Side-chain requirements of a small binder against a Planctomycetia nucleotidyl transferase domain

The surface that the binder covers is built around an exposed, valine-rich strand. On one side lie aromatic side chains and a helix rich in aspartate; on the other, a loop and a short helical stretch. This surface belongs to a polymerase nucleotidyl transferase domain-containing protein from Planctomycetia, and the binder is a helical miniprotein of 72 residues.

Target sequence: MLPQFDENGYLPPGIHRCEVDEIVKRFGTGSPEREVETQELLDFIEWARRAGIRRLVINGSFATGKAAPNDVDIVVLPGADYPRGENACTEEESRWPFLQIVVAVDDDDLQTWALEDFGTDRTQLKKGVVEVSL

Starting binder sequence: SKEREEFKRIYKESAEILLKLYWAGVVTKEEYRSFVKALRTIRDQFDMEALKELGEFFKELLEEAEKEEAKQ

Predicted complex (target, then binder):
Amino acid sequence: MLPQFDENGYLPPGIHRCEVDEIVKRFGTGSPEREVETQELLDFIEWARRAGIRRLVINGSFATGKAAPNDVDIVVLPGADYPRGENACTEEESRWPFLQIVVAVDDDDLQTWALEDFGTDRTQLKKGVVEVSL
Amino acid sequence: SKEREEFKRIYKESAEILLKLYWAGVVTKEEYRSFVKALRTIRDQFDMEALKELGEFFKELLEEAEKEEAKQ
């Protein structure tokens, strides 16, 4: 279960793991933006499971108390079954105009993206991010 | 708008090519991370010219790598 937001509308610093249903409950309502973004996110999560993504971290303003974020920032870590090569996944990424996807290349890279690059705001305040159970 | 949709298309294409460059061993992990950050800065600025320049650079690197592999 995700912790409460702090006074800035942030989760406590760190990577908070939860199920997709909790993502929908905490982040999927409150504005038309969040409703559309959540529909794309749900579709992407289902694709990610089939594509062999091993870890999926949601961050940016979507993972905060902000009423109307403009997009969903996501970092994924491919597993062994993730399609690699010329035809891998190109068509799939065009399906999600509101998702901003970064592909991390190993666990250390994912940790750096999640805790350092996305775990701070533009004023350098620490904030939490969310990892979806796949 | 049409300009924003075109920007998003080129951005996603460029990010995918960059990942292929990493998987092909053309760029190091450190270079990959730096280019991802450059792409995100370009995105935040909506700088279409910079995006096209960086995307074409990635395409050229990938084409060169594929030509070298074909010679082997």

All structures and outcomes described here are computed predictions, not experimental measurements. Throughout, residues cited with numbers below 50 are the binder's, and those above 70 are the target's. The binder's first helix faces the loop side and the strand, while its second runs across the strand and the acidic helix. Each variant is made from, and compared with, the baseline, meaning the best design up to that point.

The first variant combines Y22M and R43K. Y22, in the first helix, rests against V105, while R43, in the second, forms a salt bridge with D73 and both hydrogen-bonds to and lies along Q100. When these swaps are applied, contact with the target should weaken. M22 still reaches V105, but K43 keeps only the hydrogen bond, and K29 loses a salt bridge to D108. Lysine's shorter reach may contribute, although the two swaps cannot be separated.

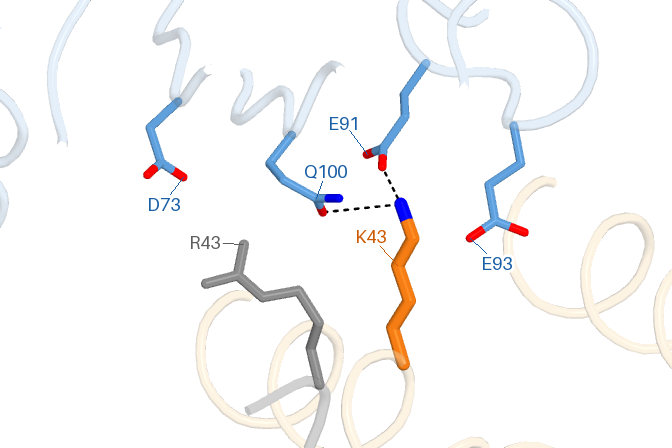
R43K near the target's D73 and Q100, with the old side chain in gray, the new one in orange and target residues in blue. Dashes in these pictures mark polar contacts in a single prediction; only those that persist from model to model count as bonds in the text.

The next variant carries A15K and E16W, both in the first helix. A15 has no lasting contact with the target, and E16 touches and hydrogen-bonds to T90. Computationally, this binder compares favorably with the baseline, and both swaps are carried forward. K15 forms a salt bridge with E93 and a hydrogen bond to the backbone of I101, while W16 settles against A88. Exchanging a negative charge for a positive one plausibly suits this acidic surface, but neither swap can be credited alone.

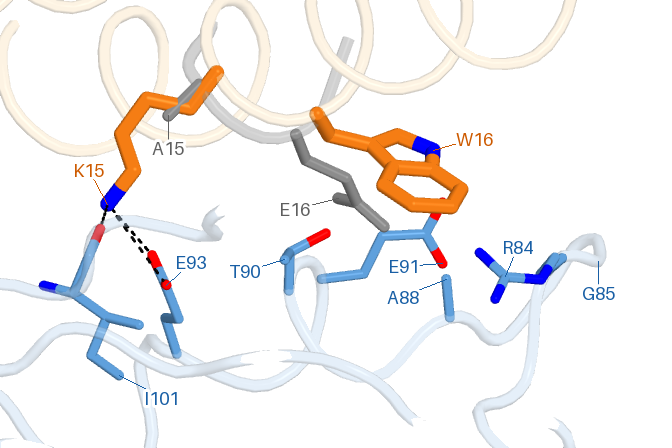
A15K and E16W, with the target's A88, T90, E93 and I101.

K29D reverses a charge in the second helix, where K29 lies against V105, D106 and D109 and forms a salt bridge with D106. The swap leaves a far weaker predicted binder, with no reliable placement on the target. A carboxylate facing a cluster of aspartates is probably repelled.

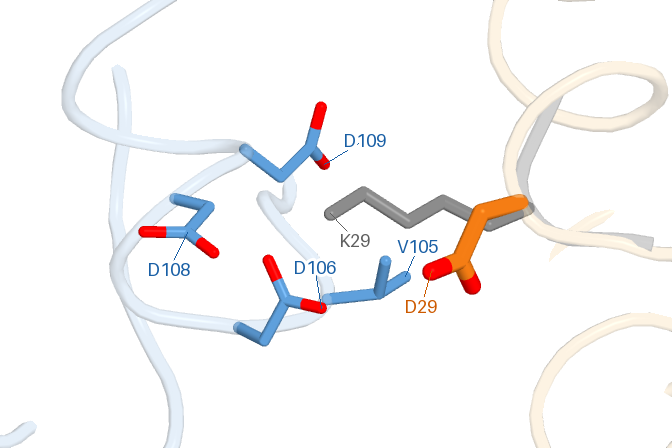
K29D laid onto the earlier design's pose, beside the target's V105, D106, D108 and D109.

R33K lies one turn further along. R33 stretches across D109, T112 and W113 and forms salt bridges with D109 and D117. With lysine here, binding should weaken. K33 preserves both bridges and the contact with W113 but no longer fits closely against D109 and T112. Charge alone thus seems insufficient, and arginine's broad, flat guanidinium group may cover this patch better.

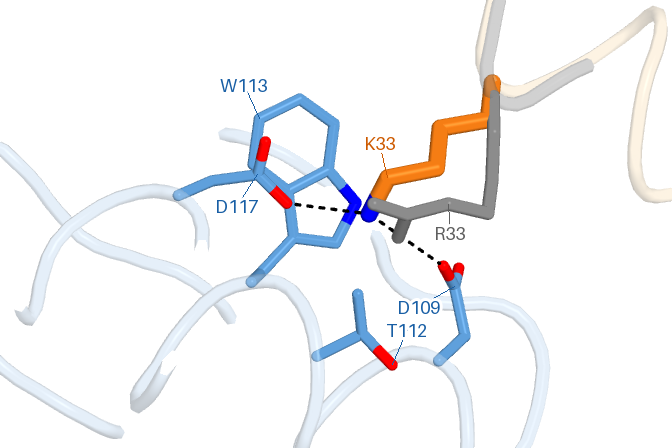
R33K, with the target's D109, T112, W113 and D117.

V36L enlarges a second-helix residue that sits against W113. In the computation, the variant compares unfavorably with the baseline. L36 still meets W113, but R33 loses its close contact with that ring and R40 gains one. The extra bulk may disturb the arrangement of the neighboring arginines.

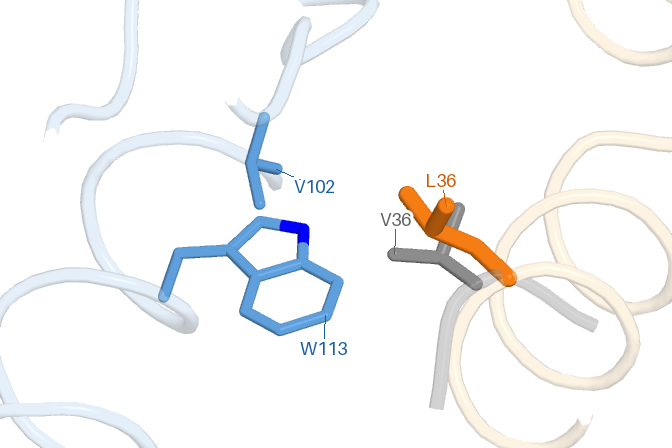
V36L beside the target's V102 and W113.

W16P and A38R are tried together. W16 touches A88, whereas A38, in the second helix, has no regular partner on the target. The pair leaves an about equally good predicted binder, and the baseline stands. P16 touches T90, R38 finds no partner, and K12 slips from E93. Since even proline, usually disruptive in a helix, is tolerated, the tryptophan appears dispensable.

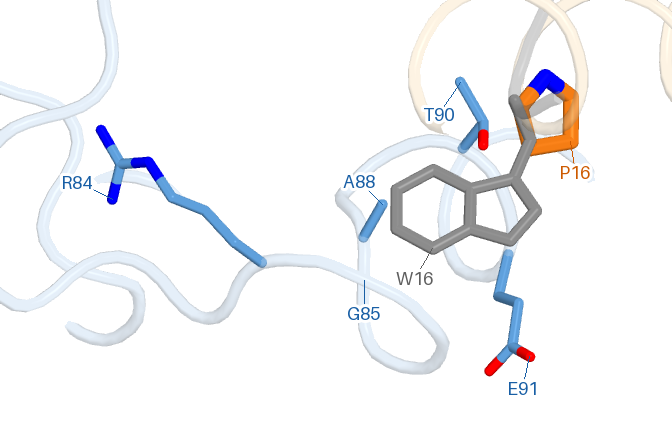
W16P, with the target's R84, A88 and T90.

K29Y puts an aromatic ring in place of the lysine that spans V105, D106 and D109. When it is applied, binding should weaken sharply, and the binder can no longer be placed with confidence. Tyrosine cannot form the salt bridge with D106, and its rigid bulk may be hard to accommodate among the aspartates.

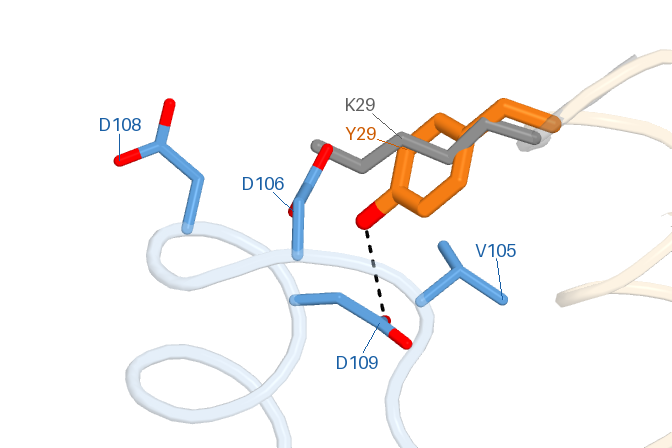
K29Y near the target's V105, D106, D108 and D109.

R33M exchanges the arginine that bridges D109 and D117 for a long, uncharged side chain. Computationally, this binder fares far worse than the baseline and has no dependable bound arrangement. Methionine could in principle lie against W113, but it would probably cover the acidic groups without compensating their charge.

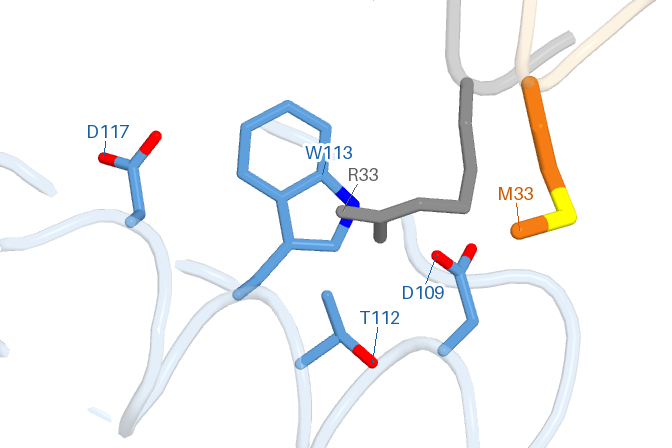
R33M, with the target's D109, T112, W113 and D117.

K29G removes the side chain that pairs with D106 and rests on V105 and D109. It leaves a weaker predicted binder, though the loss is smaller than with aspartate or tyrosine. G29 makes no lasting contact, while W16 picks up G85 and R40 picks up W113. An empty position apparently costs less than an ill-suited occupant.

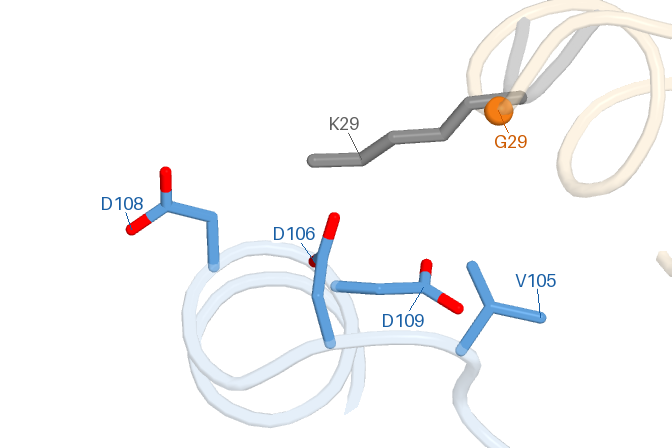
K29G, with the target's V105, D106, D108 and D109.

L19F and V36I enlarge two nonpolar residues at once: L19, in the first helix, lies on V103, and V36 on W113. With both applied, binding should weaken greatly. F19 extends to V105 and I36 touches V102 as well as W113, yet W23 loses Y82 and K29 loses its close fit against D106. Larger groups over the strand may push the helices out of position, although either swap could be responsible.

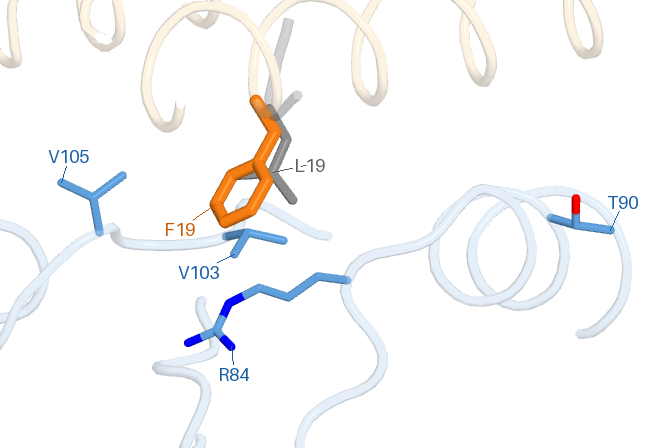
L19F, with the target's R84, T90, V103 and V105.

Another variant pairs V36A with R40Y in the second helix. V36 contacts W113, and R40 forms a salt bridge with D73 while lying against V102 and F118. Its computed binding falls far short of the baseline's. A36 only grazes W113, and Y40 meets V102, W113 and F118 but cannot keep the bridge. R43 gains a salt bridge with D71, but K29 leaves V105, and R33 loses both W113 and its bridge to D117. The disturbance seems to spread along the helix.

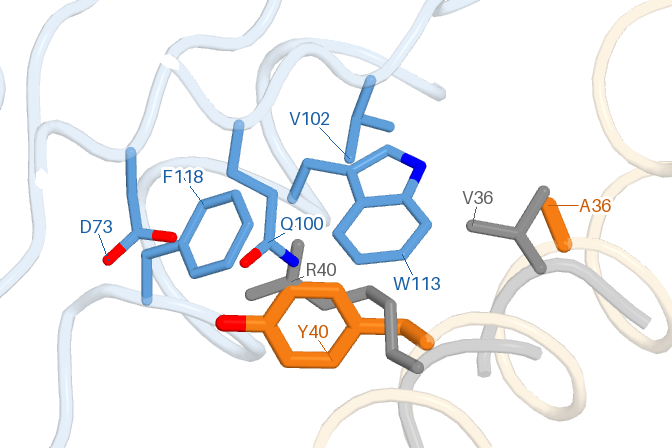
V36A and R40Y, with the target's D73, V102, W113 and F118.

R33S shortens the residue that covers D109, T112 and W113 and reaches D117. The result is a weaker predicted binder, though less so than with methionine. S33 just brushes D109, while W16 gains G85 and R40 gains W113. A small polar group may leave the aspartates accessible to water, which would explain the milder penalty.

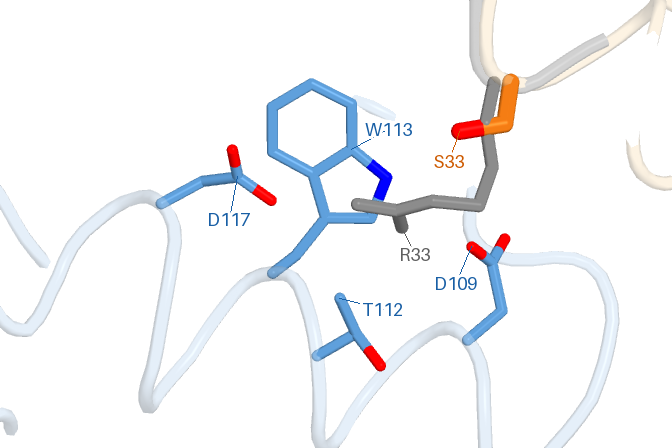
R33S, with the target's D109, T112, W113 and D117.

Y32V alters a second-helix tyrosine that hydrogen-bonds to the backbone of V103 and leans on V105. When it is applied, binding should weaken severely, and no convincing complex emerges. Valine has neither the hydroxyl nor the reach, so it probably forfeits both the bond to the strand and the cover over V105.

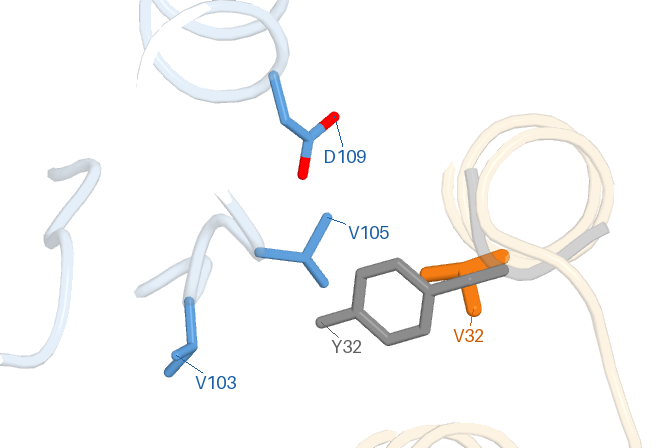
Y32V, with the target's V103, V105 and D109.

R40Y is then tried alone, replacing the arginine that pairs with D73 and touches V102 and F118. Computationally, it compares unfavorably with the baseline. Y40 keeps V102 and hydrogen-bonds to D73 but loses F118, and a neutral hydrogen bond is probably a poor substitute for the salt bridge. The loss is smaller than in the double variant, which implies that V36A adds to the cost there.

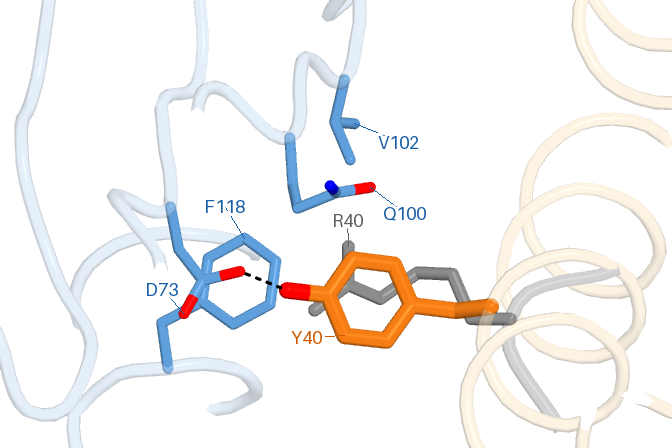
R40Y, with the target's D73, Q100, V102 and F118.

K12R changes a first-helix lysine that lies against E93. The swap leaves a stronger predicted binder and joins the baseline. R12 keeps E93 and also reaches S94. Because the charge is unchanged and no new salt bridge appears, the gain probably comes from arginine's wider coverage of this short helix.

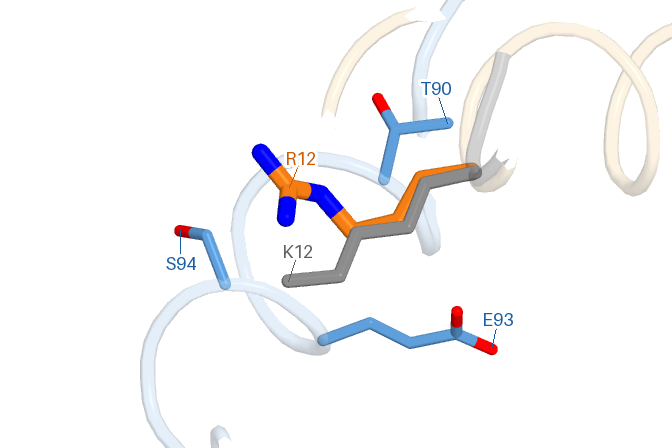
K12R, with the target's T90, E93 and S94.

W16G is combined with E49P. In the current baseline, W16 spreads over R84, N87, A88, C89 and T90, while E49, in the third helix, has no persistent target contact. When both are applied, binding should remain about the same, so neither is kept. G16 scarcely reaches T90, and P49 stays clear of the target. The tryptophan's broad contact thus seems to add little, which hints that K15, or the removal of E16, matters more in the earlier gain.

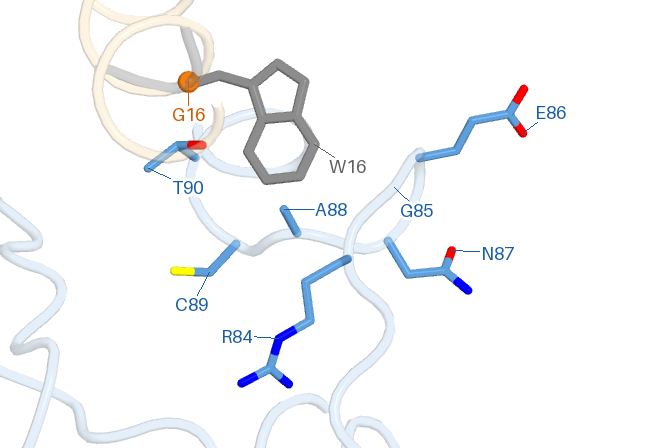
W16G, with the target's R84, N87, A88, C89 and T90.

E6L replaces a glutamate early in the first helix that makes no regular contact with the target. Computationally, the variant binds comparably to the baseline, which is retained. L6 also lies away from the target, presumably why its chemistry makes little difference.

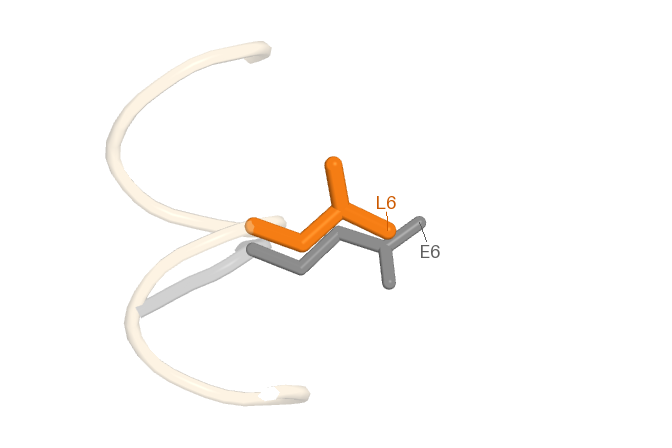
E6L, with no target residue close enough to be drawn.

L19K introduces a charge where leucine rests on V103. It leaves a much weaker predicted binder, without a trustworthy position on the target. Although lysine suits acidic patches elsewhere, here it would probably bury a charge against a nonpolar side chain.

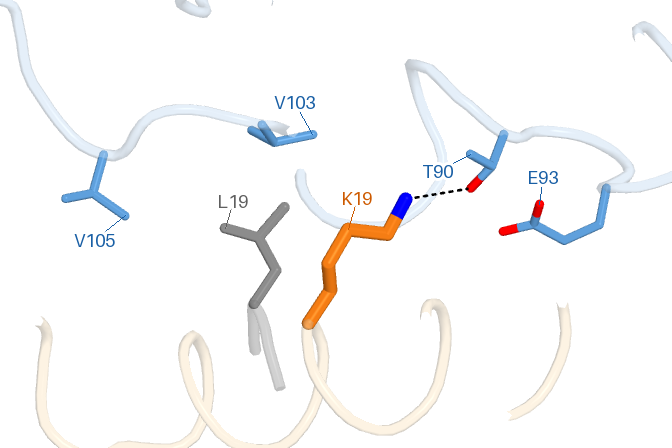
L19K, with the target's T90, E93, V103 and V105.

The best design overall carries K12R, A15K and E16W. It is predicted to bind far better than the starting design, and its interface is modelled with confidence.

Final binder sequence: SKEREEFKRIYRESKWILLKLYWAGVVTKEEYRSFVKALRTIRDQFDMEALKELGEFFKELLEEAEKEEAKQ

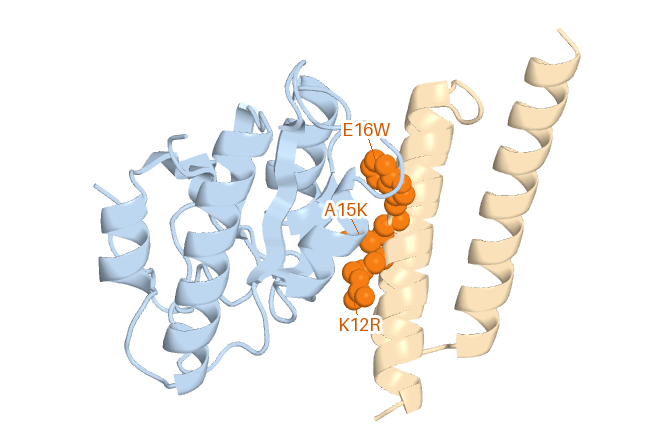
The whole final complex, with the target in pale blue, the binder in pale orange and the side chains that differ from the start as orange spheres.

The predictions favor a closely fitted nonpolar center flanked by positive charges. At the center, they favor leucine at binder position 19 against V103, tyrosine at 32 to bond to the strand's backbone and cover V105, and valine at 36 against V102 and W113. Around it, they favor lysine at 29 for D106, arginine at 33 for D109 and D117, and arginine at 40 for D73. Near E93, arginine is preferred to lysine at 12, and lysine at 15 looks useful, although it is never tested alone. Y22 and R43 are best retained, on the evidence of their joint replacement, while W23 and K37 make contacts that remain untested. Position 16 appears permissive, as do 6, 38 and 49, which lie off the interface.

The predictions disfavor a charge at 19, a change of size at 36, loss of the tyrosine at 32, and loss of positive charge at 29, 33 or 40. An acidic or aromatic side chain at 29 and a long nonpolar one at 33 are especially costly. On this surface, predicted binding appears to depend more on matching charge and shape than on adding contacts.